# Mutating a minibinder against a Citrus protein

The target is the argininosuccinate lyase C-terminal domain-containing protein from Citrus.

Target sequence: MDDSSASYIHLVHHLIEECLVFNMSKEECMEALSKHANIKPVITSTVWKELEKENKEFFEAYARKNAERATVMETRERIEKMLANSTTIRDTK

Starting binder: PSSAYSISEEEAEEIFEELREFFQEEMREIERRLGPDSPEARRLKEELKEALFAALGVVIEAYLA

Predicted complex (target, then binder):
Amino acid sequence: MDDSSASYIHLVHHLIEECLVFNMSKEECMEALSKHANIKPVITSTVWKELEKENKEFFEAYARKNAERATVMETRERIEKMLANSTTIRDTK
Amino acid sequence: PSSAYSISEEEAEEIFEELREFFQEEMREIERRLGPDSPEARRLKEELKEALFAALGVVIEAYLA
Repeated sequence: MDDSSASYIHLVHHLIEECLVFNMSKEECMEALSKHANIKPVITSTVWKELEKENKEFFEAYARKNAERATVMETRERIEKMLANSTTIRDTK
Repeated sequence: PSSAYSISEEEAEEIFEELREFFQEEMREIERRLGPDSPEARRLKEELKEALFAALGVVIEAYLA
């Protein structure tokens, strides 16, 4: 009776593993699975929290890595914008 | 009435792993050619992620059929 529900949750676990492989945040994962697989975000969040409980060290490092990547990307974008403005000034005649 | 039947959990898992390996290799190829953080590489990697999840959505639909 619960076999099909367990199989579904197991597949959601695999989908979350895909998100982790591709360095997606919890929020990105919830959005992608909702948009593409019609999985309610609450299901994804619940399974994600379950995985966090089972794998605390991994998820703590993962969250830090993602926060650092986001900061680096934001910093890079700001620098690129500044350099684009500088190049524009240099091309003025 | 449809003659299409759902795929099994095992079949879905096999497809998930094949898609993972394919898209990981595509990601590595993009990074090899364009560098890991160039604006073009970032855009292409986002497009690949969208394609991956669209394909995974098809697999889930086949499982639930």

Every structure and binding outcome here comes from computer predictions of the complex, not from measurement.

## Trial 1: I60→L

I60, on the binder's second helix, rests against target L11 and L15. Relative to the starting design, I60→L makes the predicted interaction stronger. Leucine keeps target L11 and trades L15 for Y8 and I39, so moving the side chain's branch point probably suits this hydrophobic patch. This design becomes the parent, on which new mutations are made.

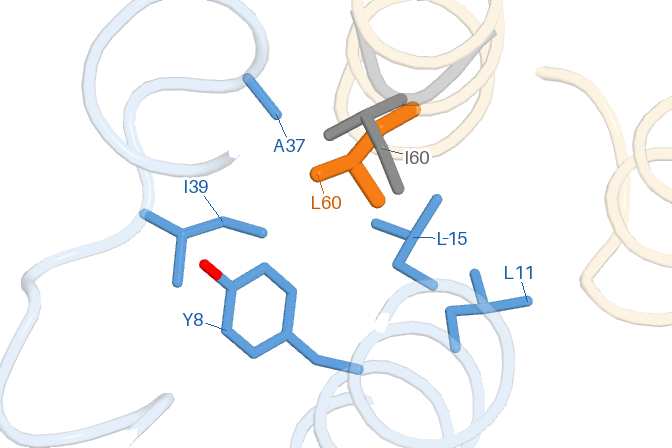
I60→L, with the old side chain in gray, the new one in orange, and target Y8, L11, L15, A37 and I39 in blue. These views use one predicted model apiece and draw its polar contacts as dashes; a bond that most other predictions lack is treated as absent in the text.

## Trial 2: R42→Y, E50→Q and L60→W

Along helix 2, R42 lies near the like-charged target R76, E50 forms a salt bridge with target K35 and a hydrogen bond with H36, and L60 touches target Y8, L11 and I39. Together, R42→Y, E50→Q and L60→W yield a far looser predicted binder, with no reliable placement on the target. Tryptophan's bulk or the lost negative charge could be responsible.

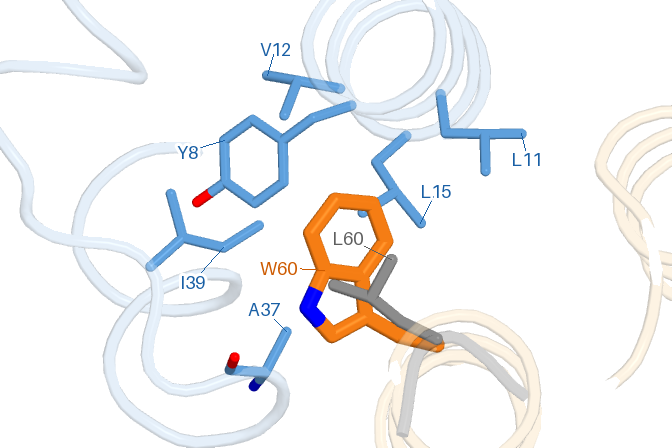
L60→W among target Y8, L11, V12, L15, A37 and I39.

## Trial 3: E13→K, L52→F and F53→N

Here E13→K, L52→F and F53→N are examined. E13, on helix 1, hydrogen-bonds to target H10 and touches L11. On helix 2, L52 meets target F22, while F53 nestles among target E18, C19, M24, A32, L33 and H36. Predicted binding is greatly diminished, and no dependable complex emerges. Small, polar asparagine probably cannot fill the ring's pocket, though the other mutations may contribute.

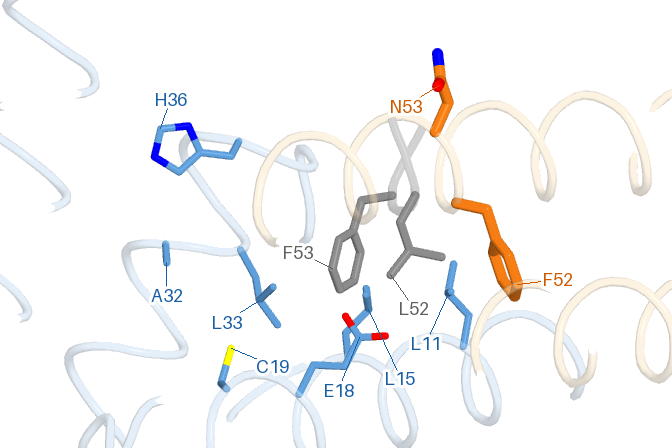
F53→N and L52→F, with target residues including E18, C19, L33 and H36.

## Trial 4: L56→M

L56, on helix 2, lies against target L15 and E18. With L56→M, the binder is predicted to underperform the parent. Methionine keeps both neighbors, binder R20 and R42 gain salt bridges to target E18 and E80 respectively, and binder A54 reaches target H36. These gains don't explain the decline, though the more flexible methionine may cost more to hold still.

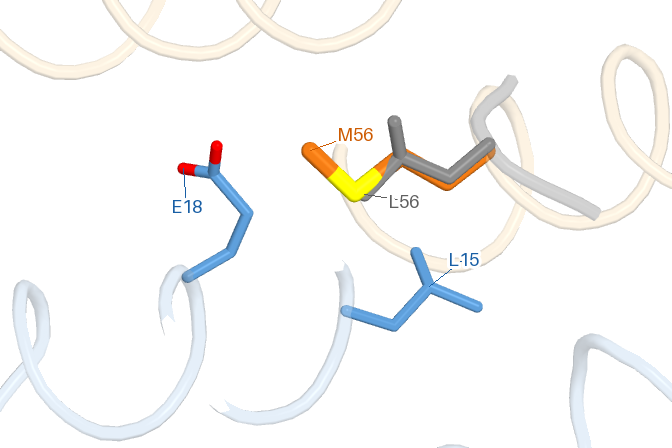
L56→M beside target L15 and E18.

## Trial 5: G57→A

G57, on helix 2, only grazes target H36 and A37. The predicted effect of G57→A on binding is detrimental. Alanine presses against both residues, while binder F23 and E50 add contacts with target F22 and H36 respectively. The helix may pass so close to the target here that even a methyl group crowds it.

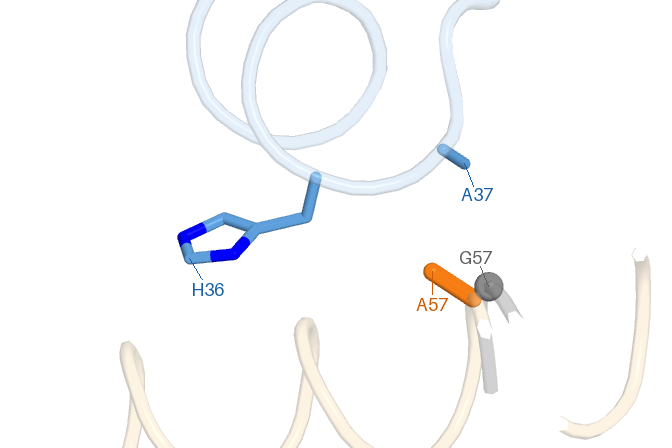
G57→A facing target H36 and A37.

## Trial 6: A12→M

A12, on helix 1, sits against target L11. The verdict on A12→M is sharply reduced predicted binding. The binder has no trustworthy position on the target, which suggests that a space suited to alanine cannot take methionine's long side chain.

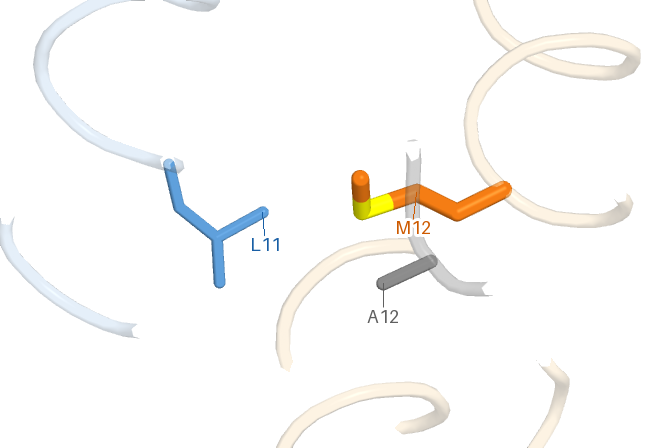
A12→M next to target L11.

## Trial 7: E9→D, E50→R and L64→A

E9, on helix 1, hydrogen-bonds to target S7 and H10 and touches L11. On helix 2, E50 pairs with target K35 and H36, and L64 meets target Y8. Relative to the parent, E9→D, E50→R and L64→A make the predicted interaction far weaker, leaving the bound arrangement uncertain. Aspartate may fall short, arginine may repel target K35, and alanine may uncover Y8, but these effects can't be separated.

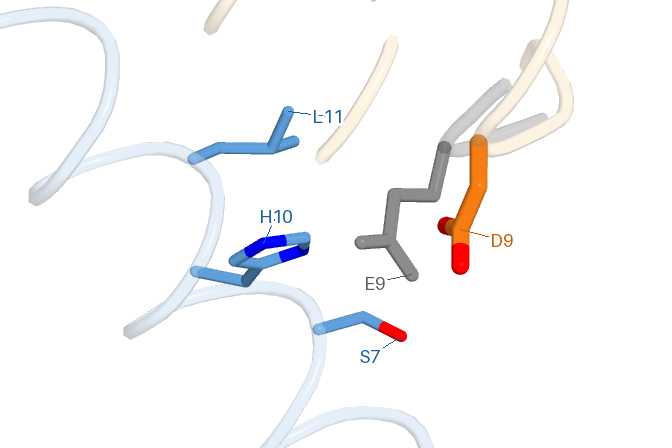
E9→D near target S7, H10 and L11, with the variant laid onto the parent's pose.

## Trial 8: F16→E

F16, on helix 1, covers target L11, H14 and L15. Applied to this binder, F16→E yields a much looser predicted interaction, with no convincing bound structure. The likely cost is twofold: a broad hydrophobic contact disappears, and a charge that prefers water would have to sit against leucines.

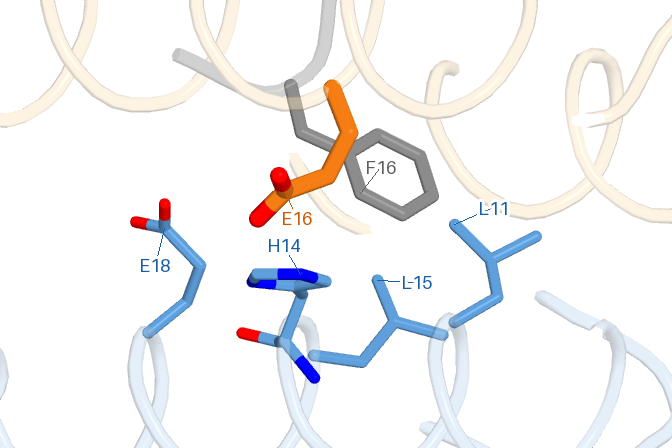
F16→E with target L11, H14, L15 and E18.

## Trial 9: E50→I

This trial examines E50→I, replacing the helix 2 glutamate that pairs with target K35 and H36. Predicted binding is severely diminished, and the binder cannot be placed reliably. Isoleucine can form neither a salt bridge nor a side-chain hydrogen bond, so this position appears to need a polar partner for those residues.

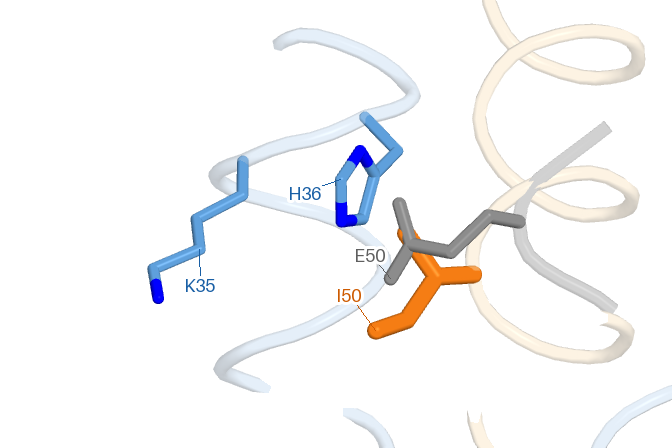
E50→I beside target K35 and H36.

## Trial 10: E17→A

E17, on helix 1, has no consistent contact with the target in the parent. Carrying E17→A, the binder is expected to underperform that parent. Alanine makes no regular contact either, so the contacts leave this result unexplained.

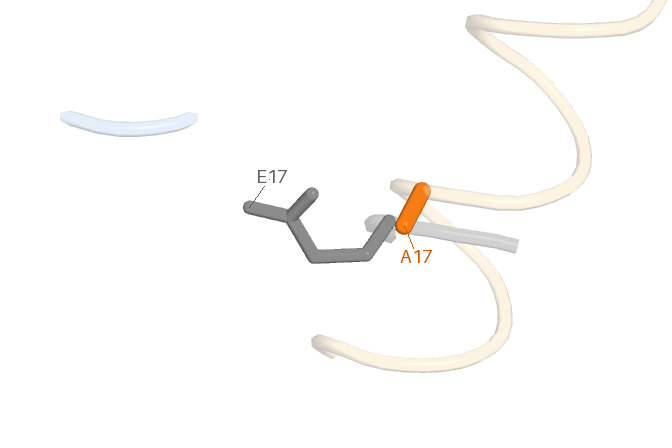
E17→A, with no target residue close enough to draw.

## Trial 11: E9→L, R20→K and L52→I

On helix 1, E9 hydrogen-bonds to target S7 and H10, and R20 leans on target E18 and V21. On helix 2, L52 touches target F22. The combined effect of E9→L, R20→K and L52→I on predicted binding is unfavorable.

L9 touches target S7, H10 and L11 without hydrogen bonds, K20 keeps only target E18, and I52 reaches both E18 and F22. Target F22 gains binder K49 but loses Q24, and binder E61 hydrogen-bonds to target N38. Losing E9's hydrogen bonds is one plausible cause among several.

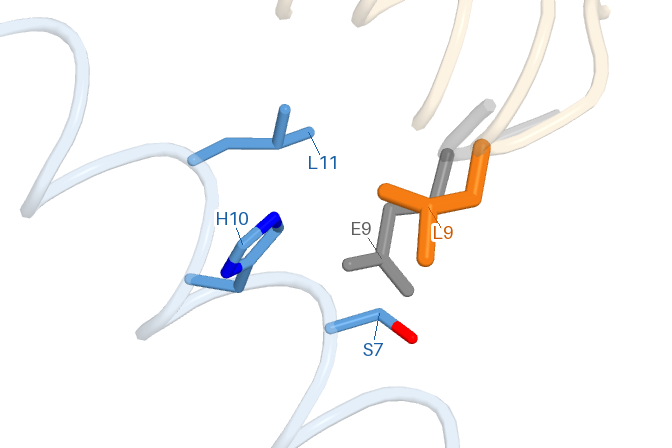
E9→L with target S7, H10 and L11.

## Trial 12: G57→K

Binder G57 lets helix 2 skim past target H36 and A37. The computed verdict on G57→K is greatly reduced binding, with no well-defined complex. As with alanine, crowding is the likely problem, now compounded by a long, charged side chain.

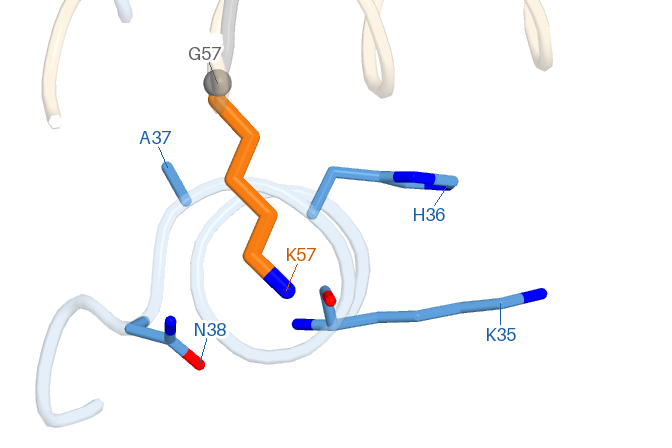
G57→K near target K35, H36, A37 and N38, with the variant laid onto the parent's pose.

## Trial 13: F23→Y

F23, on helix 1, touches target F22 in the starting design but has no steady partner in the parent. F23→Y makes the predicted interaction stronger. Tyrosine only brushes target F22, too lightly to explain the gain, although its hydroxyl might suit a partly exposed edge. The new parent carries both I60→L and F23→Y.

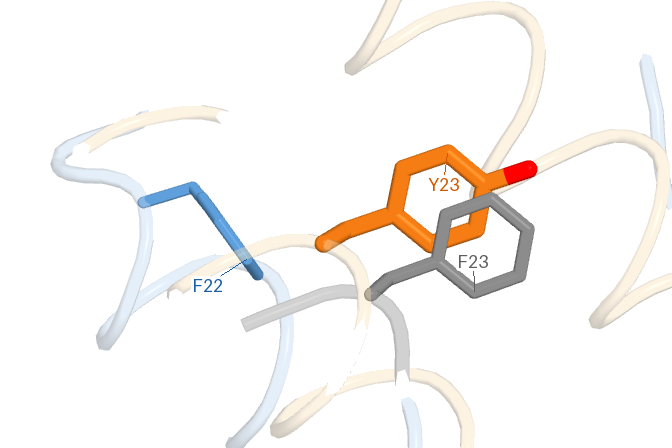
F23→Y near target F22.

## Trial 14: P1→N

P1 begins the binder's N-terminal loop and makes no lasting target contact. P1→N yields a binder predicted to be roughly equivalent to the parent. Asparagine finds no partner either, as might be expected outside the interface, and the mutation is not kept.

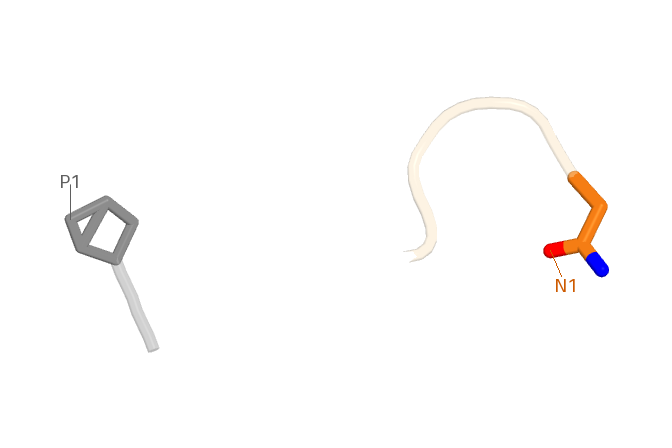
P1→N, with the old binder laid onto the new pose and no target residue close enough to draw.

## Trial 15: E13→N, M27→H and F53→N

Here E13→N, M27→H and F53→N are examined. On helix 1, E13 touches target L11 and M27 touches target F22, while F53 on helix 2 fills the pocket around target C19, M24 and L33. Predicted binding falls steeply, and no credible complex results. F53→N is shared with trial 3, making an emptied pocket the leading suspect, though neither trial isolates it.

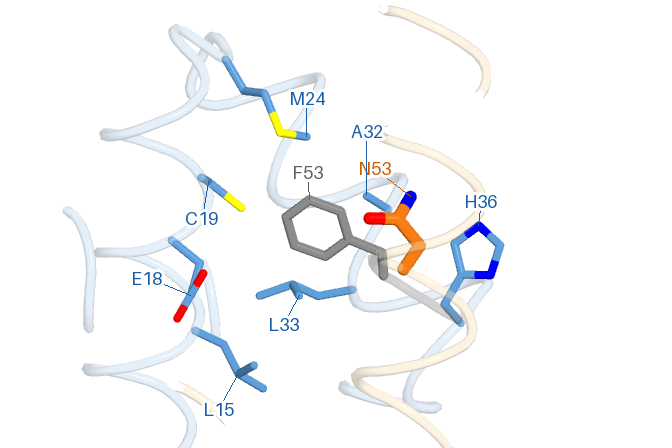
F53→N near target C19, M24, L33 and H36, with the variant laid onto the parent's pose.

## Trial 16: G57→A

In the parent that now carries Y23, G57 on helix 2 still just skirts target H36 and A37. With G57→A, the binder is predicted to underperform this parent by a wide margin. The methyl group again meets both residues, consistent with crowding, but the contacts don't show why the penalty exceeds that of trial 5.

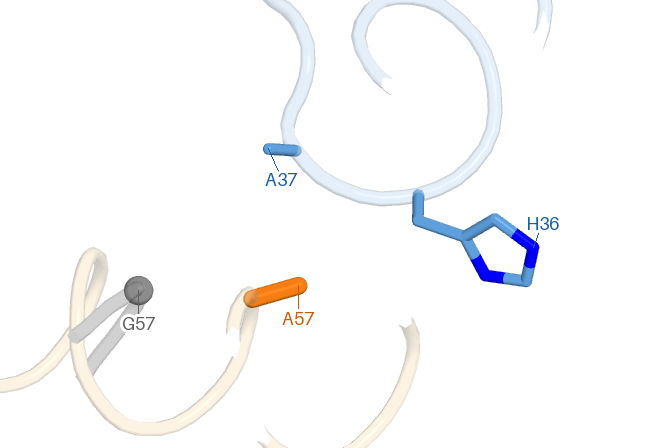
G57→A beside target H36 and A37.

## Trial 17: I30→V, E50→D and A65→Q

E50, on helix 2, forms a salt bridge with target K35, while I30 on helix 1 and A65 at the binder's tail have no regular target contacts. The predicted effect of I30→V, E50→D and A65→Q is favorable, and all three pass into the parent.

D50 exchanges the salt bridge for a hydrogen bond to target H36, and binder R20 gains a salt bridge to target E18. V30 and Q65 find no steady partners. The shorter acid may fit better beside H36, but the other mutations could act indirectly.

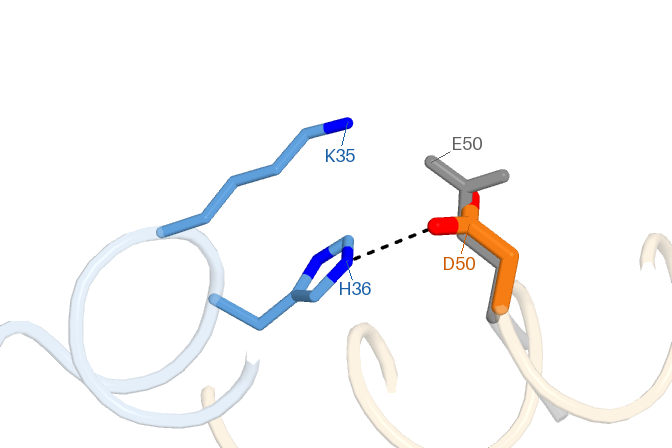
E50→D with target K35 and H36.

## Trial 18: A12→M

A12, on helix 1 of the updated parent, still rests on target L11. The verdict on A12→M is much reduced predicted binding. Methionine keeps that contact, but binder E9 loses its hold on target S7 and L11, and binder E46 nears the like-charged target E28. Binder Y23 and Q24 gain contacts with target F22 and V21 respectively. The extra bulk probably levers the start of helix 1 away.

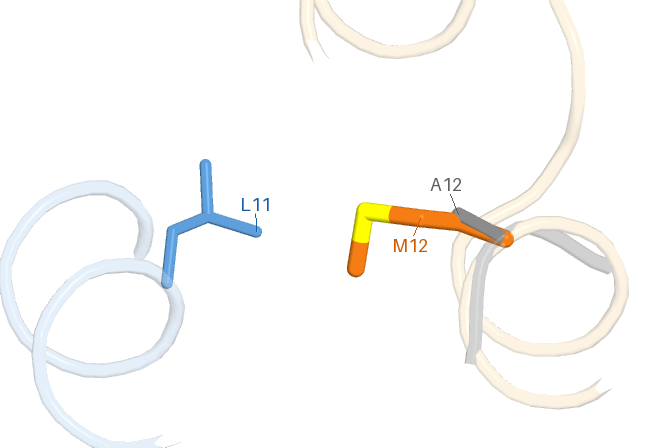
A12→M beside target L11, with the old binder laid onto the new pose.

## What this target wants from a binder

The best design comes from trial 17. It carries F23→Y, I30→V, E50→D, I60→L and A65→Q, and is predicted to bind far better than the start, with a confidently modelled interface.

Final binder: PSSAYSISEEEAEEIFEELREFYQEEMREVERRLGPDSPEARRLKEELKDALFAALGVVLEAYLQ

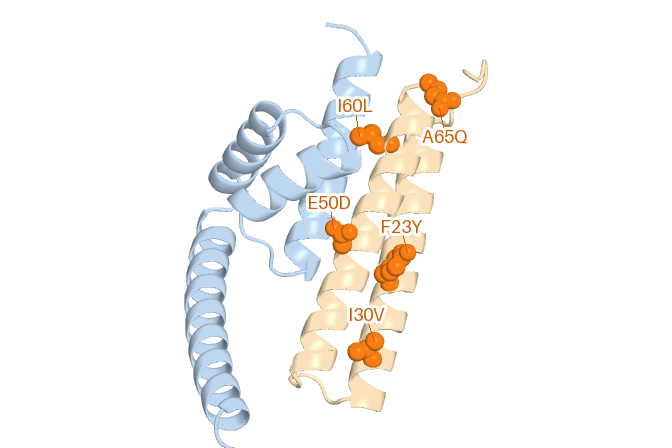
The final complex, with the target in pale blue, the binder in pale orange, and side chains that differ from the start as orange spheres.

The predictions favor a hydrophobic face spanning both binder helices. F16 covers target L11, H14 and L15, while F53 occupies the pocket around target C19, M24 and L33. Leucine is preferred to methionine at binder position 56 and to isoleucine at 60. Binder M27 and L52 meet target F22, and nearby, tyrosine is preferred to phenylalanine at 23.

Around that face, the predictions favor matched polar groups: binder E9 for target S7 and H10, R20 for target E18, and an acid at 50 for target K35 or H36. Of these positions, only 50 is tested alone. Binder D37 and R42 add salt bridges to target R76 and E80 respectively.

Finally, the predictions favor very small residues where the helices approach the target: alanine at binder position 12 and glycine at 57. They argue against enlarging either, putting an acid at 16, making 50 hydrophobic and, less directly, giving up the ring at 53.